# Mutating a nanobody against prefoldin subunit alpha

The target is archaeal prefoldin subunit alpha: MEKNKQMLQEKYLEFQTQEQKIKQLQASLQNIDSQILELKSMQDAITDLQKVKDGSEVLMPVTPGMFVKGTITDSKKILVNVGSNVVVDKTIKETLGLLDKQSREVESIRQQFIGEMQKVTDRMQALEMELQSLVSGEE

The starting nanobody, numbered sequentially along its chain: QVQLVESGGGLVQPGRSLRLSCAASGYVLVLYDLAWYRQAPGKQRELVASINSLYETYYADSVKGRFTISRDNGKNTVYLQMNSLKPEDTAVYYCNVGRLGYWGQGTQVTVSS

Predicted structure:
Amino acid sequence: MEKNKQMLQEKYLEFQTQEQKIKQLQASLQNIDSQILELKSMQDAITDLQKVKDGSEVLMPVTPGMFVKGTITDSKKILVNVGSNVVVDKTIKETLGLLDKQSREVESIRQQFIGEMQKVTDRMQALEMELQSLVSGEE
Amino acid sequence: QVQLVESGGGLVQPGRSLRLSCAASGYVLVLYDLAWYRQAPGKQRELVASINSLYETYYADSVKGRFTISRDNGKNTVYLQMNSLKPEDTAVYYCNVGRLGYWGQGTQVTVSS
Repeated sequence: MEKNKQMLQEKYLEFQTQEQKIKQLQASLQNIDSQILELKSMQDAITDLQKVKDGSEVLMPVTPGMFVKGTITDSKKILVNVGSNVVVDKTIKETLGLLDKQSREVESIRQQFIGEMQKVTDRMQALEMELQSLVSGEE
Repeated sequence: QVQLVESGGGLVQPGRSLRLSCAASGYVLVLYDLAWYRQAPGKQRELVASINSLYETYYADSVKGRFTISRDNGKNTVYLQMNSLKPEDTAVYYCNVGRLGYWGQGTQVTVSS
């Protein structure tokens, strides 16, 4: 029947839309997971600064595998870029607090994307069943 | 593919307000510095405001006290609240993701009586 052909076409187009949506969600989740790892690395590095004193010798990377030696002149402060090469001072405690807040935000966003992926997956499964029913002609 | 889409521009009278939005798709921006730039006809593009991933902000002197940058990481969006608009604020406004080098297409703001 002509109505079944129209419904089949509509369901197929919706299925294609859901496929593109899930690809975008998967890419976003990979990006989020990468940012979670980066945040953990940043928290570890800032935590390790608590062990460093003024005058400590450090290796400063120049290019991969090449370093120069430097000396920490102020181990109590982190300089944070705020744009246009302008920096502000933050304490290690302030910085760790902000990184913890960022970690909670990223995890909350991750959970939102997982939930959306479940909705898309459920809809795609339903569309597959509806498409199979329309092809078989059962009504 | 990362896309940045600015919106909220328009024609307004001096002293009025506009709120610009820039929504990102294809990339989650939580750890990135975000900025608004503007370019008036015949001038170079200039930084208006920036907000880093730690919510620290910077403003150009010409807009301090009138403009406010903010971010909503849940919506993957950066905002520019522009109050007390002046004819000198007339420009195309662009959002930018700093270390990634991505730019939006821009939104026109015109302040004229």

Every structure and binding outcome described here is computed, not measured.

## CDR1 and CDR2 along the helices and strands

The first variant changes Val30 to Leu and Leu31 to Phe in the binder's CDR1. Val30 rests against target Val106, while Leu31 lies against target Gln35, Glu38 and Leu39 and hydrogen-bonds to Gln35 through its backbone. The pair is predicted to compromise binding, so the starting design remains the parent sequence. The variant cannot be placed reliably on the target. Both side chains grow, so crowding against the helices is plausible.

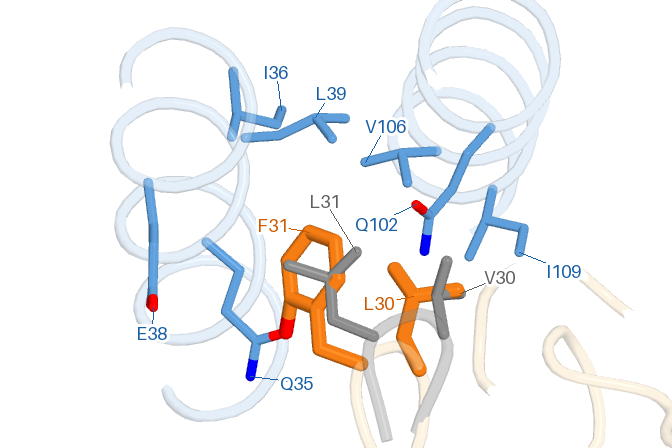
Val30 to Leu and Leu31 to Phe near target Gln35, Leu39 and Val106, with old side chains gray, new ones orange and target residues blue. Throughout, dashed lines are the polar contacts of just the one model drawn; only those that persist from model to model count as bonds in the text.

Next, binder Thr57, a CDR2 residue that only grazes target Val82, changes to Leu. In this binder, the mutation reduces predicted binding, and it is dropped. No dependable complex emerges, and so faint an original contact does not explain the loss.

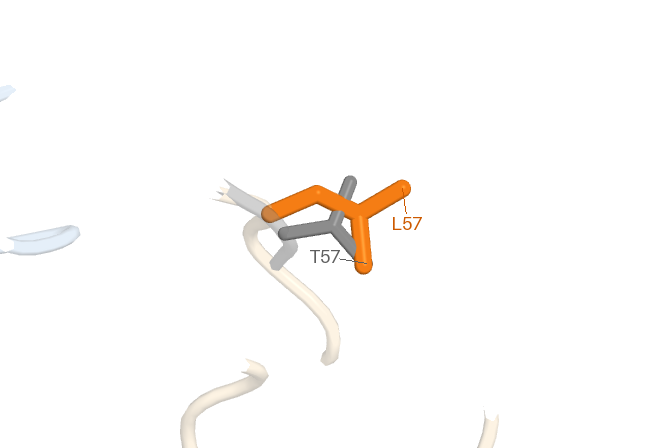
Thr57 to Leu, with no target residue close enough to be drawn.

Leu31 to Val shortens the binder side chain beside target Gln35, Glu38 and Leu39, while Tyr55 to Phe alters a CDR2 residue that touches and hydrogen-bonds to target Glu105. The prediction flags a possible affinity loss, and the parent sequence stays. The binding geometry is unresolved, but Phe lacks the hydroxyl that can donate to a carboxylate, and Val has less reach than Leu. Either could matter.

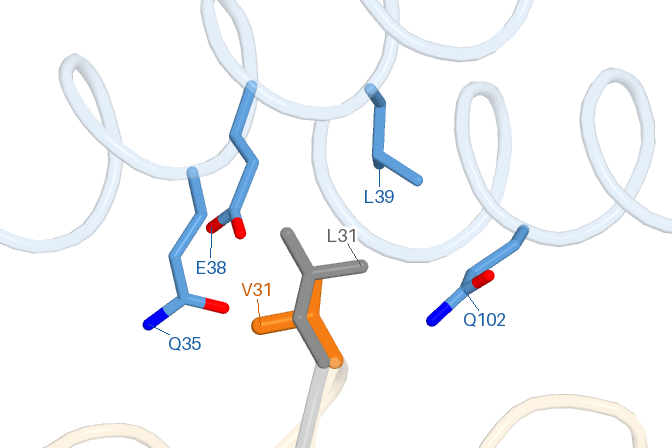
Leu31 to Val beside target Gln35, Glu38 and Leu39.

Tyr27 to Lys, Tyr55 to Ile and Tyr58 to Arg replace three binder tyrosines. Tyr27 hydrogen-bonds to target Asn31, Tyr55 does so to target Glu105, and Tyr58 covers target Ser84 and Val86. The takeaway is that predicted binding deteriorates sharply, so none is kept. The complex is too uncertain to inspect, though losing flat rings at separate sites could loosen much of the interface at once.

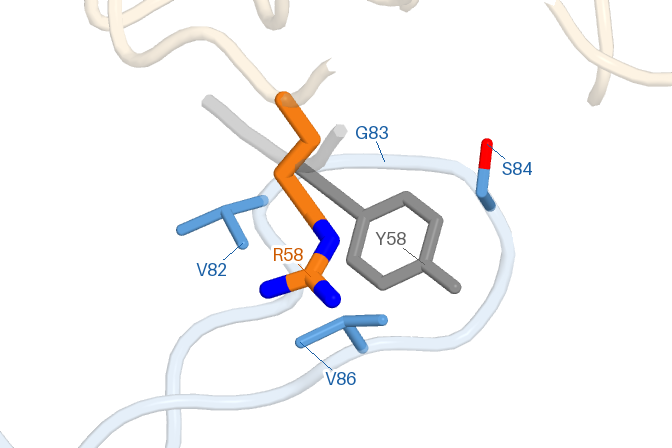
Tyr58 to Arg near target Val82, Ser84 and Val86.

Within the binder's CDR1, Val28 to Leu joins Leu29 to Tyr and Leu31 to Ile. Val28 nestles against target Ile32 and Phe113, its backbone hydrogen-bonding to target Asn31 and Gln35. Leu29 just brushes Gln35, which Leu31 contacts more fully. Per the prediction, the set appears to compromise binding, and it is discarded. No trustworthy arrangement is found. All three positions stay largely hydrophobic, which suggests that shape matters here as well as greasiness.

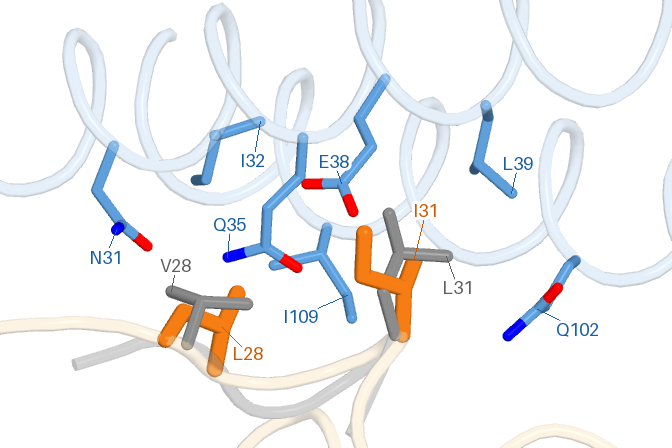
Val28 to Leu and Leu31 to Ile near target Ile32, Gln35 and Leu39.

The next variant combines Val30 to Asn, Leu31 to Gln and Leu54 to Arg. The first two binder residues meet the helices around target Val106 and Leu39, and Leu54 in CDR2 sits against target Val80 and Leu98. In this binder, the combination greatly reduces predicted binding, and the parent sequence stands. There is no credible docking to examine. Polar groups pay to shed water, and these nonpolar target residues probably offer little in return.

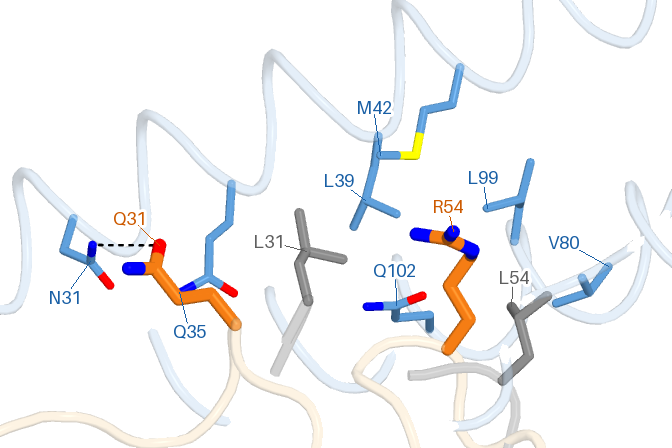
Leu31 to Gln and Leu54 to Arg near target Gln35, Leu39 and Val80.

Tyr58 to Trp enlarges the binder ring lying over target Ser84 and Val86. This registers as probably neutral for predicted affinity, and Tyr stays. Trp keeps those contacts and also reaches target Val82 and Gly83. The turn between the target's strands seems to have room for a larger ring without rewarding it.

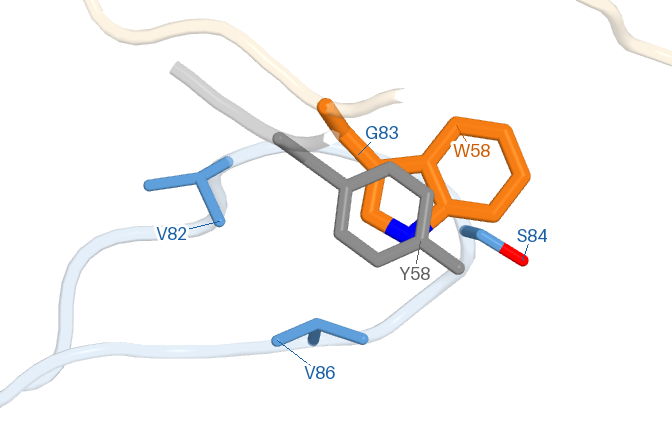
Tyr58 to Trp against target Val82, Gly83, Ser84 and Val86.

Val28 to Leu, Leu54 to Ala and Arg99 to Leu span all three binder CDRs. Val28 contacts target Ile32 and Phe113, Leu54 contacts target Val80 and Leu98, and Arg99 forms a salt bridge with target Glu38. Here, predicted binding deteriorates severely, and the set is left behind. The variant has no reliable placement. Ala gives up hydrophobic bulk and Leu cannot pair with a carboxylate, but the effects cannot be separated.

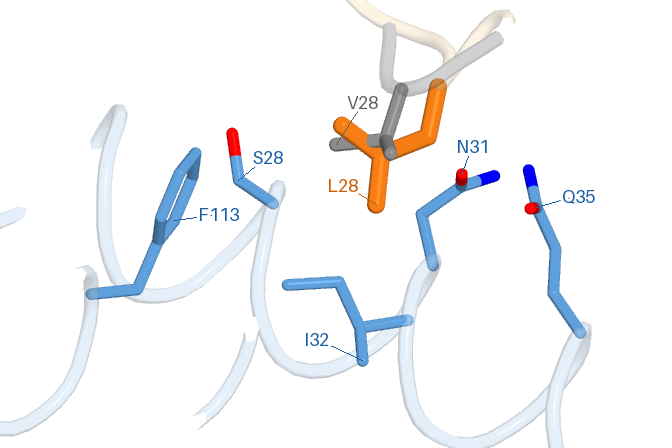
Val28 to Leu near target Ile32, Gln35 and Phe113.

## The helical surface around target Glu38 and Met42

Tyr32 to Arg, Asp33 to Gly and Ser53 to Tyr come together. Binder Tyr32 only skims target Gln35, Asp33 has no lasting target contact, and Ser53 hydrogen-bonds to target Gln102 through both side chain and backbone. Per the prediction, this trio appears to boost binding, and it becomes the parent sequence.

Binder Arg32 lies along target Gln35 and forms a salt bridge with Glu38, while Gly33 still has no steady partner. Tyr53 keeps the backbone bond to target Gln102 and reaches Met42, whose flexible, sulfur-containing side chain suits an aromatic ring. Nearby, binder Val28 gains target Ser28 and Val30 gains target Glu105 and Ile109, while Leu31 lets go of Glu38. The charge pair and ring contact plausibly both help, though neither is isolated.

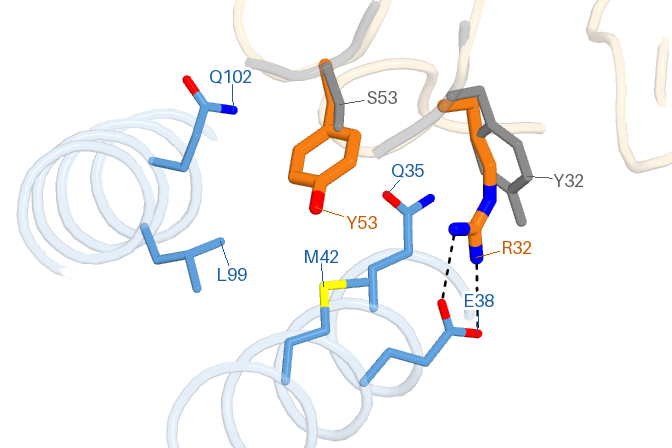
Tyr32 to Arg and Ser53 to Tyr with target Gln35, Glu38, Met42 and Gln102.

## The target's strands and their turn

Tyr58 to Trp is tried on the new parent sequence, where binder Tyr58 touches target Val82, Ser84 and Val86. In this binder, the mutation leaves predicted binding essentially unaltered, and Tyr is retained. Trp adds contact with target Gly83, again showing that covering more surface need not improve a design.

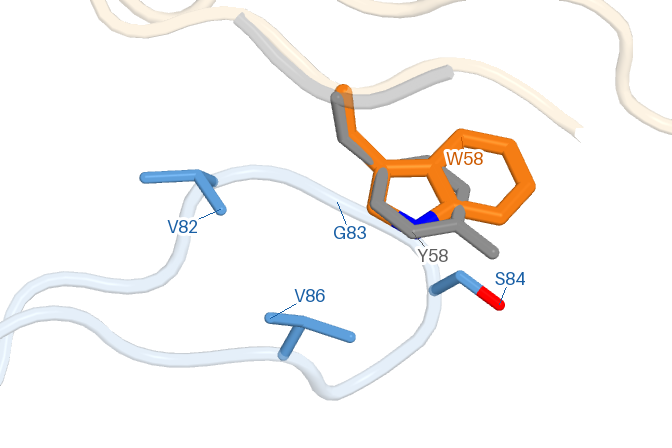
Tyr58 to Trp beside target Val82, Gly83, Ser84 and Val86.

Glu56 to Asp shortens a binder CDR2 side chain that leans on target Val82 and Lys90 and forms a salt bridge with the lysine. The prediction flags a possible affinity gain, and Asp56 enters the parent sequence. It keeps the salt bridge and now rests against target Val82 and Val88. As the only mutation, it earns the credit. A shorter acid has less flexibility to give up on binding, which may be the reason.

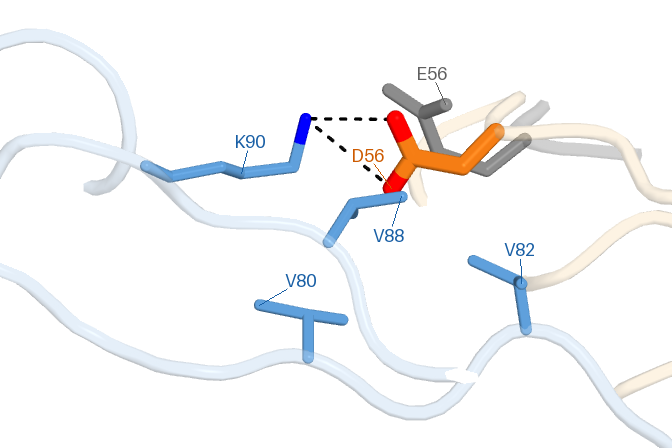
Glu56 to Asp among target Val82, Val88 and Lys90.

## The CDR1 edge and the patch at target Leu98

Tyr27 to Ser, Val28 to Asn and Tyr58 to Val follow. Binder Tyr27 lies against target Asn31, Val28 against target Ile32 and Phe113, and Tyr58 across target Val82, Ser84 and Val86. The takeaway is that predicted binding deteriorates, so the parent sequence is unchanged.

Ser27 hydrogen-bonds to target Asn31, and Asn28 keeps its backbone bonds but loses Phe113. Val58 no longer reaches Ser84. Binder Val30 also loses target Ile109, and Leu31 gains target Glu38 but gives up Val106 and its backbone bond to Gln35. Thinner hydrophobic contact probably outweighs the new polar one.

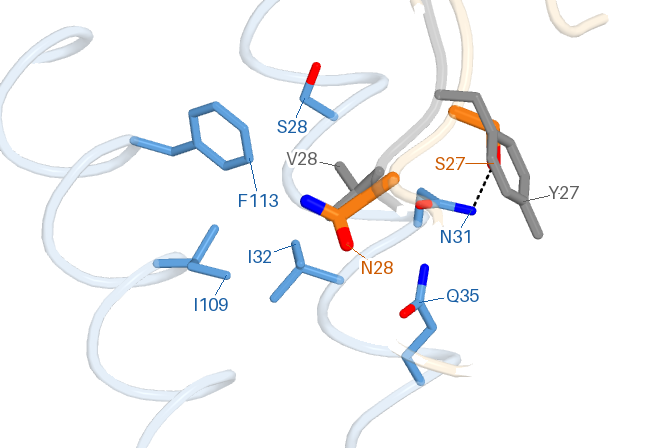
Tyr27 to Ser and Val28 to Asn near target Asn31, Ile32 and Phe113.

Another variant carries Tyr27 to Phe, Arg32 to Ile and Leu54 to Ile. In the parent sequence, these binder residues respectively touch target Asn31, pair with target Glu38, and sit against target Lys90 and Leu98. Per the prediction, the set appears to compromise binding, and it is not adopted.

Phe27 hardly meets Asn31, Ile32 of the binder has no stable partner, and Ile54 keeps the leucine's contacts. Binder Arg99 takes up a salt bridge with target Glu38, while Leu31 loses target Val106. The changes in CDR1 look the likelier cause, with Arg99 apparently unable to make up for them.

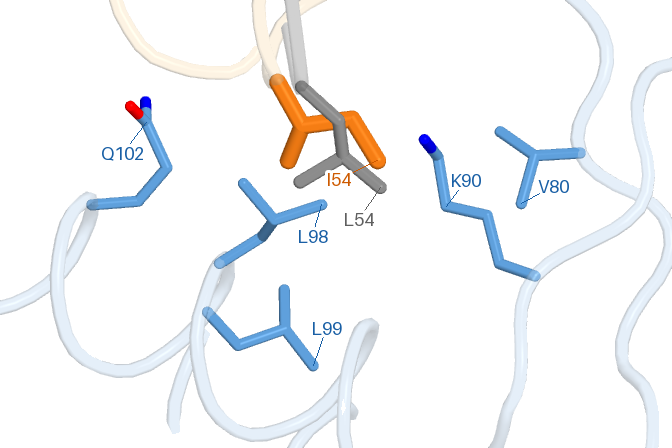
Leu54 to Ile near target Val80, Lys90 and Leu98.

Val30 to Ile is paired with Tyr58 to Phe. Binder Val30 contacts target Val106 and Ile109 and makes a backbone hydrogen bond to Gln102, while Tyr58 spans target Val82, Ser84 and Val86. In this binder, the pair does not appreciably alter predicted binding, and the parent sequence stays.

Ile30 keeps the hydrophobic contacts without the hydrogen bond, and Phe58 retains only Val86. Binder Val28 loses target Phe113, and Leu31 trades target Val106 for Glu38. Preserving a branched side chain and a ring may be enough to absorb these shifts.

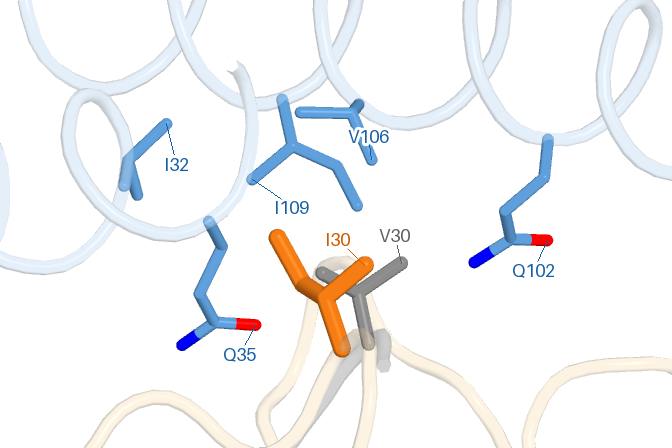
Val30 to Ile near target Gln102, Val106 and Ile109.

Val28 to Gly and Leu54 to Val trim the binder side chains facing target Ile32 and Phe113 at one site and target Lys90 and Leu98 at the other. The prediction flags a possible large affinity loss, and neither is kept. No convincing complex forms in the calculation. Gly removes the side chain and may loosen a backbone that hydrogen-bonds to the target, while Val may fall short of Leu98.

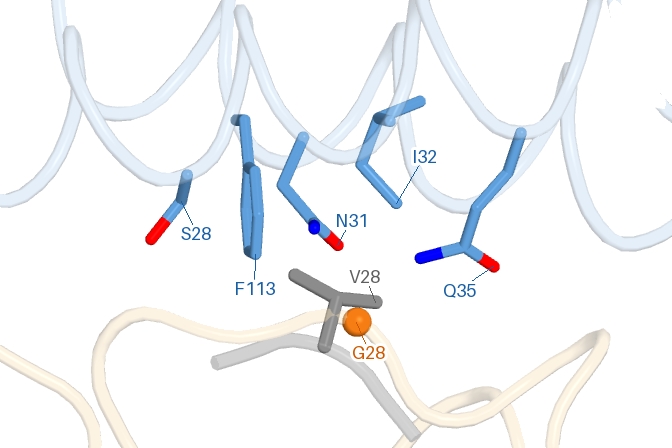
Val28 to Gly near target Asn31, Ile32, Gln35 and Phe113.

Ser50 to Asp, Leu54 to Thr and Tyr58 to Thr all lie in the binder's CDR2. Ser50 hydrogen-bonds to the backbone of target Val82, Leu54 meets target Lys90 and Leu98, and Tyr58 covers the turn at target Ser84. Here, predicted binding deteriorates steeply, and the parent sequence remains. The binder's position is unresolved. Asp may put an unpaired charge against the strand, and the threonines offer much less nonpolar surface.

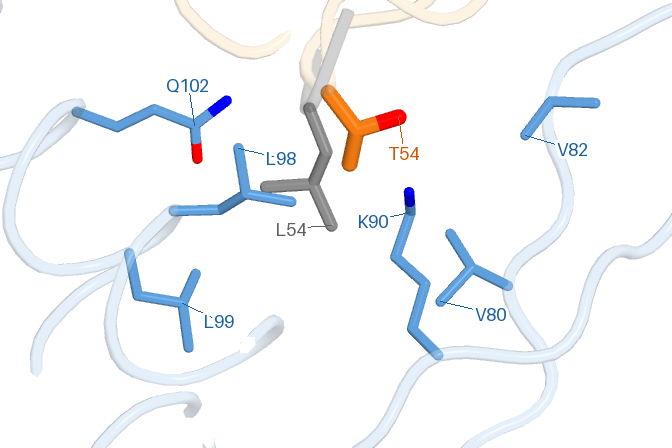
Leu54 to Thr near target Val80, Lys90 and Leu98.

Tyr27 to His and Tyr53 to Phe exchange two binder rings. Tyr27 rests against target Asn31, and Tyr53 touches target Met42 while its backbone bonds to Gln102. Per the prediction, the pair appears to boost binding, and both are carried forward.

His27 stays against target Asn31 and hydrogen-bonds to it. Phe53 keeps its contacts and adds target Leu99, although binder Val30 loses its backbone bond to Gln102. A polar ring beside an amide and a nonpolar ring between Met and Leu are both sensible matches, but their contributions are not separated.

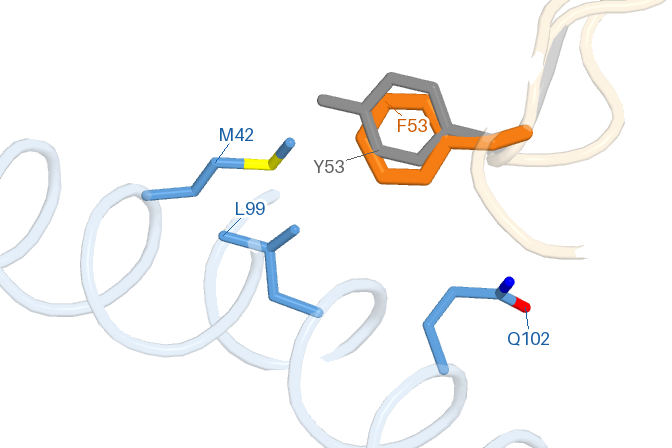
Tyr53 to Phe with target Met42, Leu99 and Gln102.

## The whole interface

That variant is the best overall: QVQLVESGGGLVQPGRSLRLSCAASGHVLVLRGLAWYRQAPGKQRELVASINFLYDTYYADSVKGRFTISRDNGKNTVYLQMNSLKPEDTAVYYCNVGRLGYWGQGTQVTVSS

It carries Tyr27 to His, Tyr32 to Arg, Asp33 to Gly, Ser53 to Phe by way of Tyr, and Glu56 to Asp. Its predicted binding is far better than the starting design's, with moderate confidence in the modelled interface.

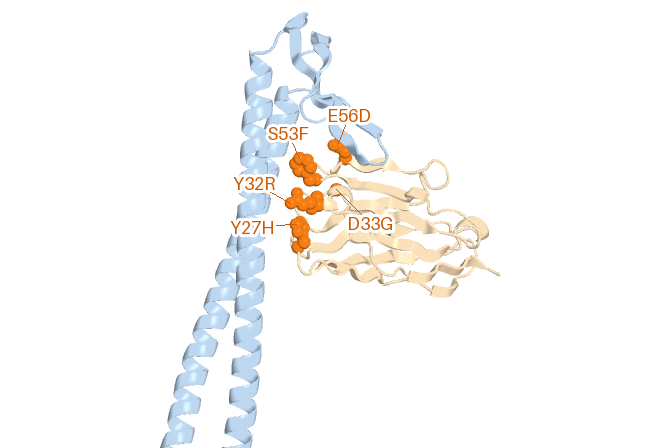
The final complex, with the target pale blue, the binder pale orange and side chains that differ from the start as orange spheres.

Along the target's helices, the predictions favor compact hydrophobic residues in the binder's CDR1: Val28 against target Ile32 and Phe113, Val or Ile at 30 against Val106 and Ile109, and Leu31 against Gln35 and Val106. Flanking these, they favor binder His27 for target Asn31 and binder Arg32 for target Glu38.

In CDR2, they favor Phe53 between target Met42 and Leu99, Leu54 against Leu98, and the short acid Asp56 opposite Lys90. Position 58 accepts Tyr, Trp or Phe over target Val86. The final design also retains hydrogen bonds from binder Ser50 and Asn52 to the target's strand backbone, and from binder Tyr55 and framework Asn73 to target Glu105.

The predictions argue against Leu at binder position 57, polar or much smaller residues at 28, 30, 31 and 54, and losing the ring at 58. Even conservative swaps at 28, 31 and 54 appear only in variants with weaker predicted binding. Apart from Leu57, these cautions come from combined mutations, so they are less certain for any single position.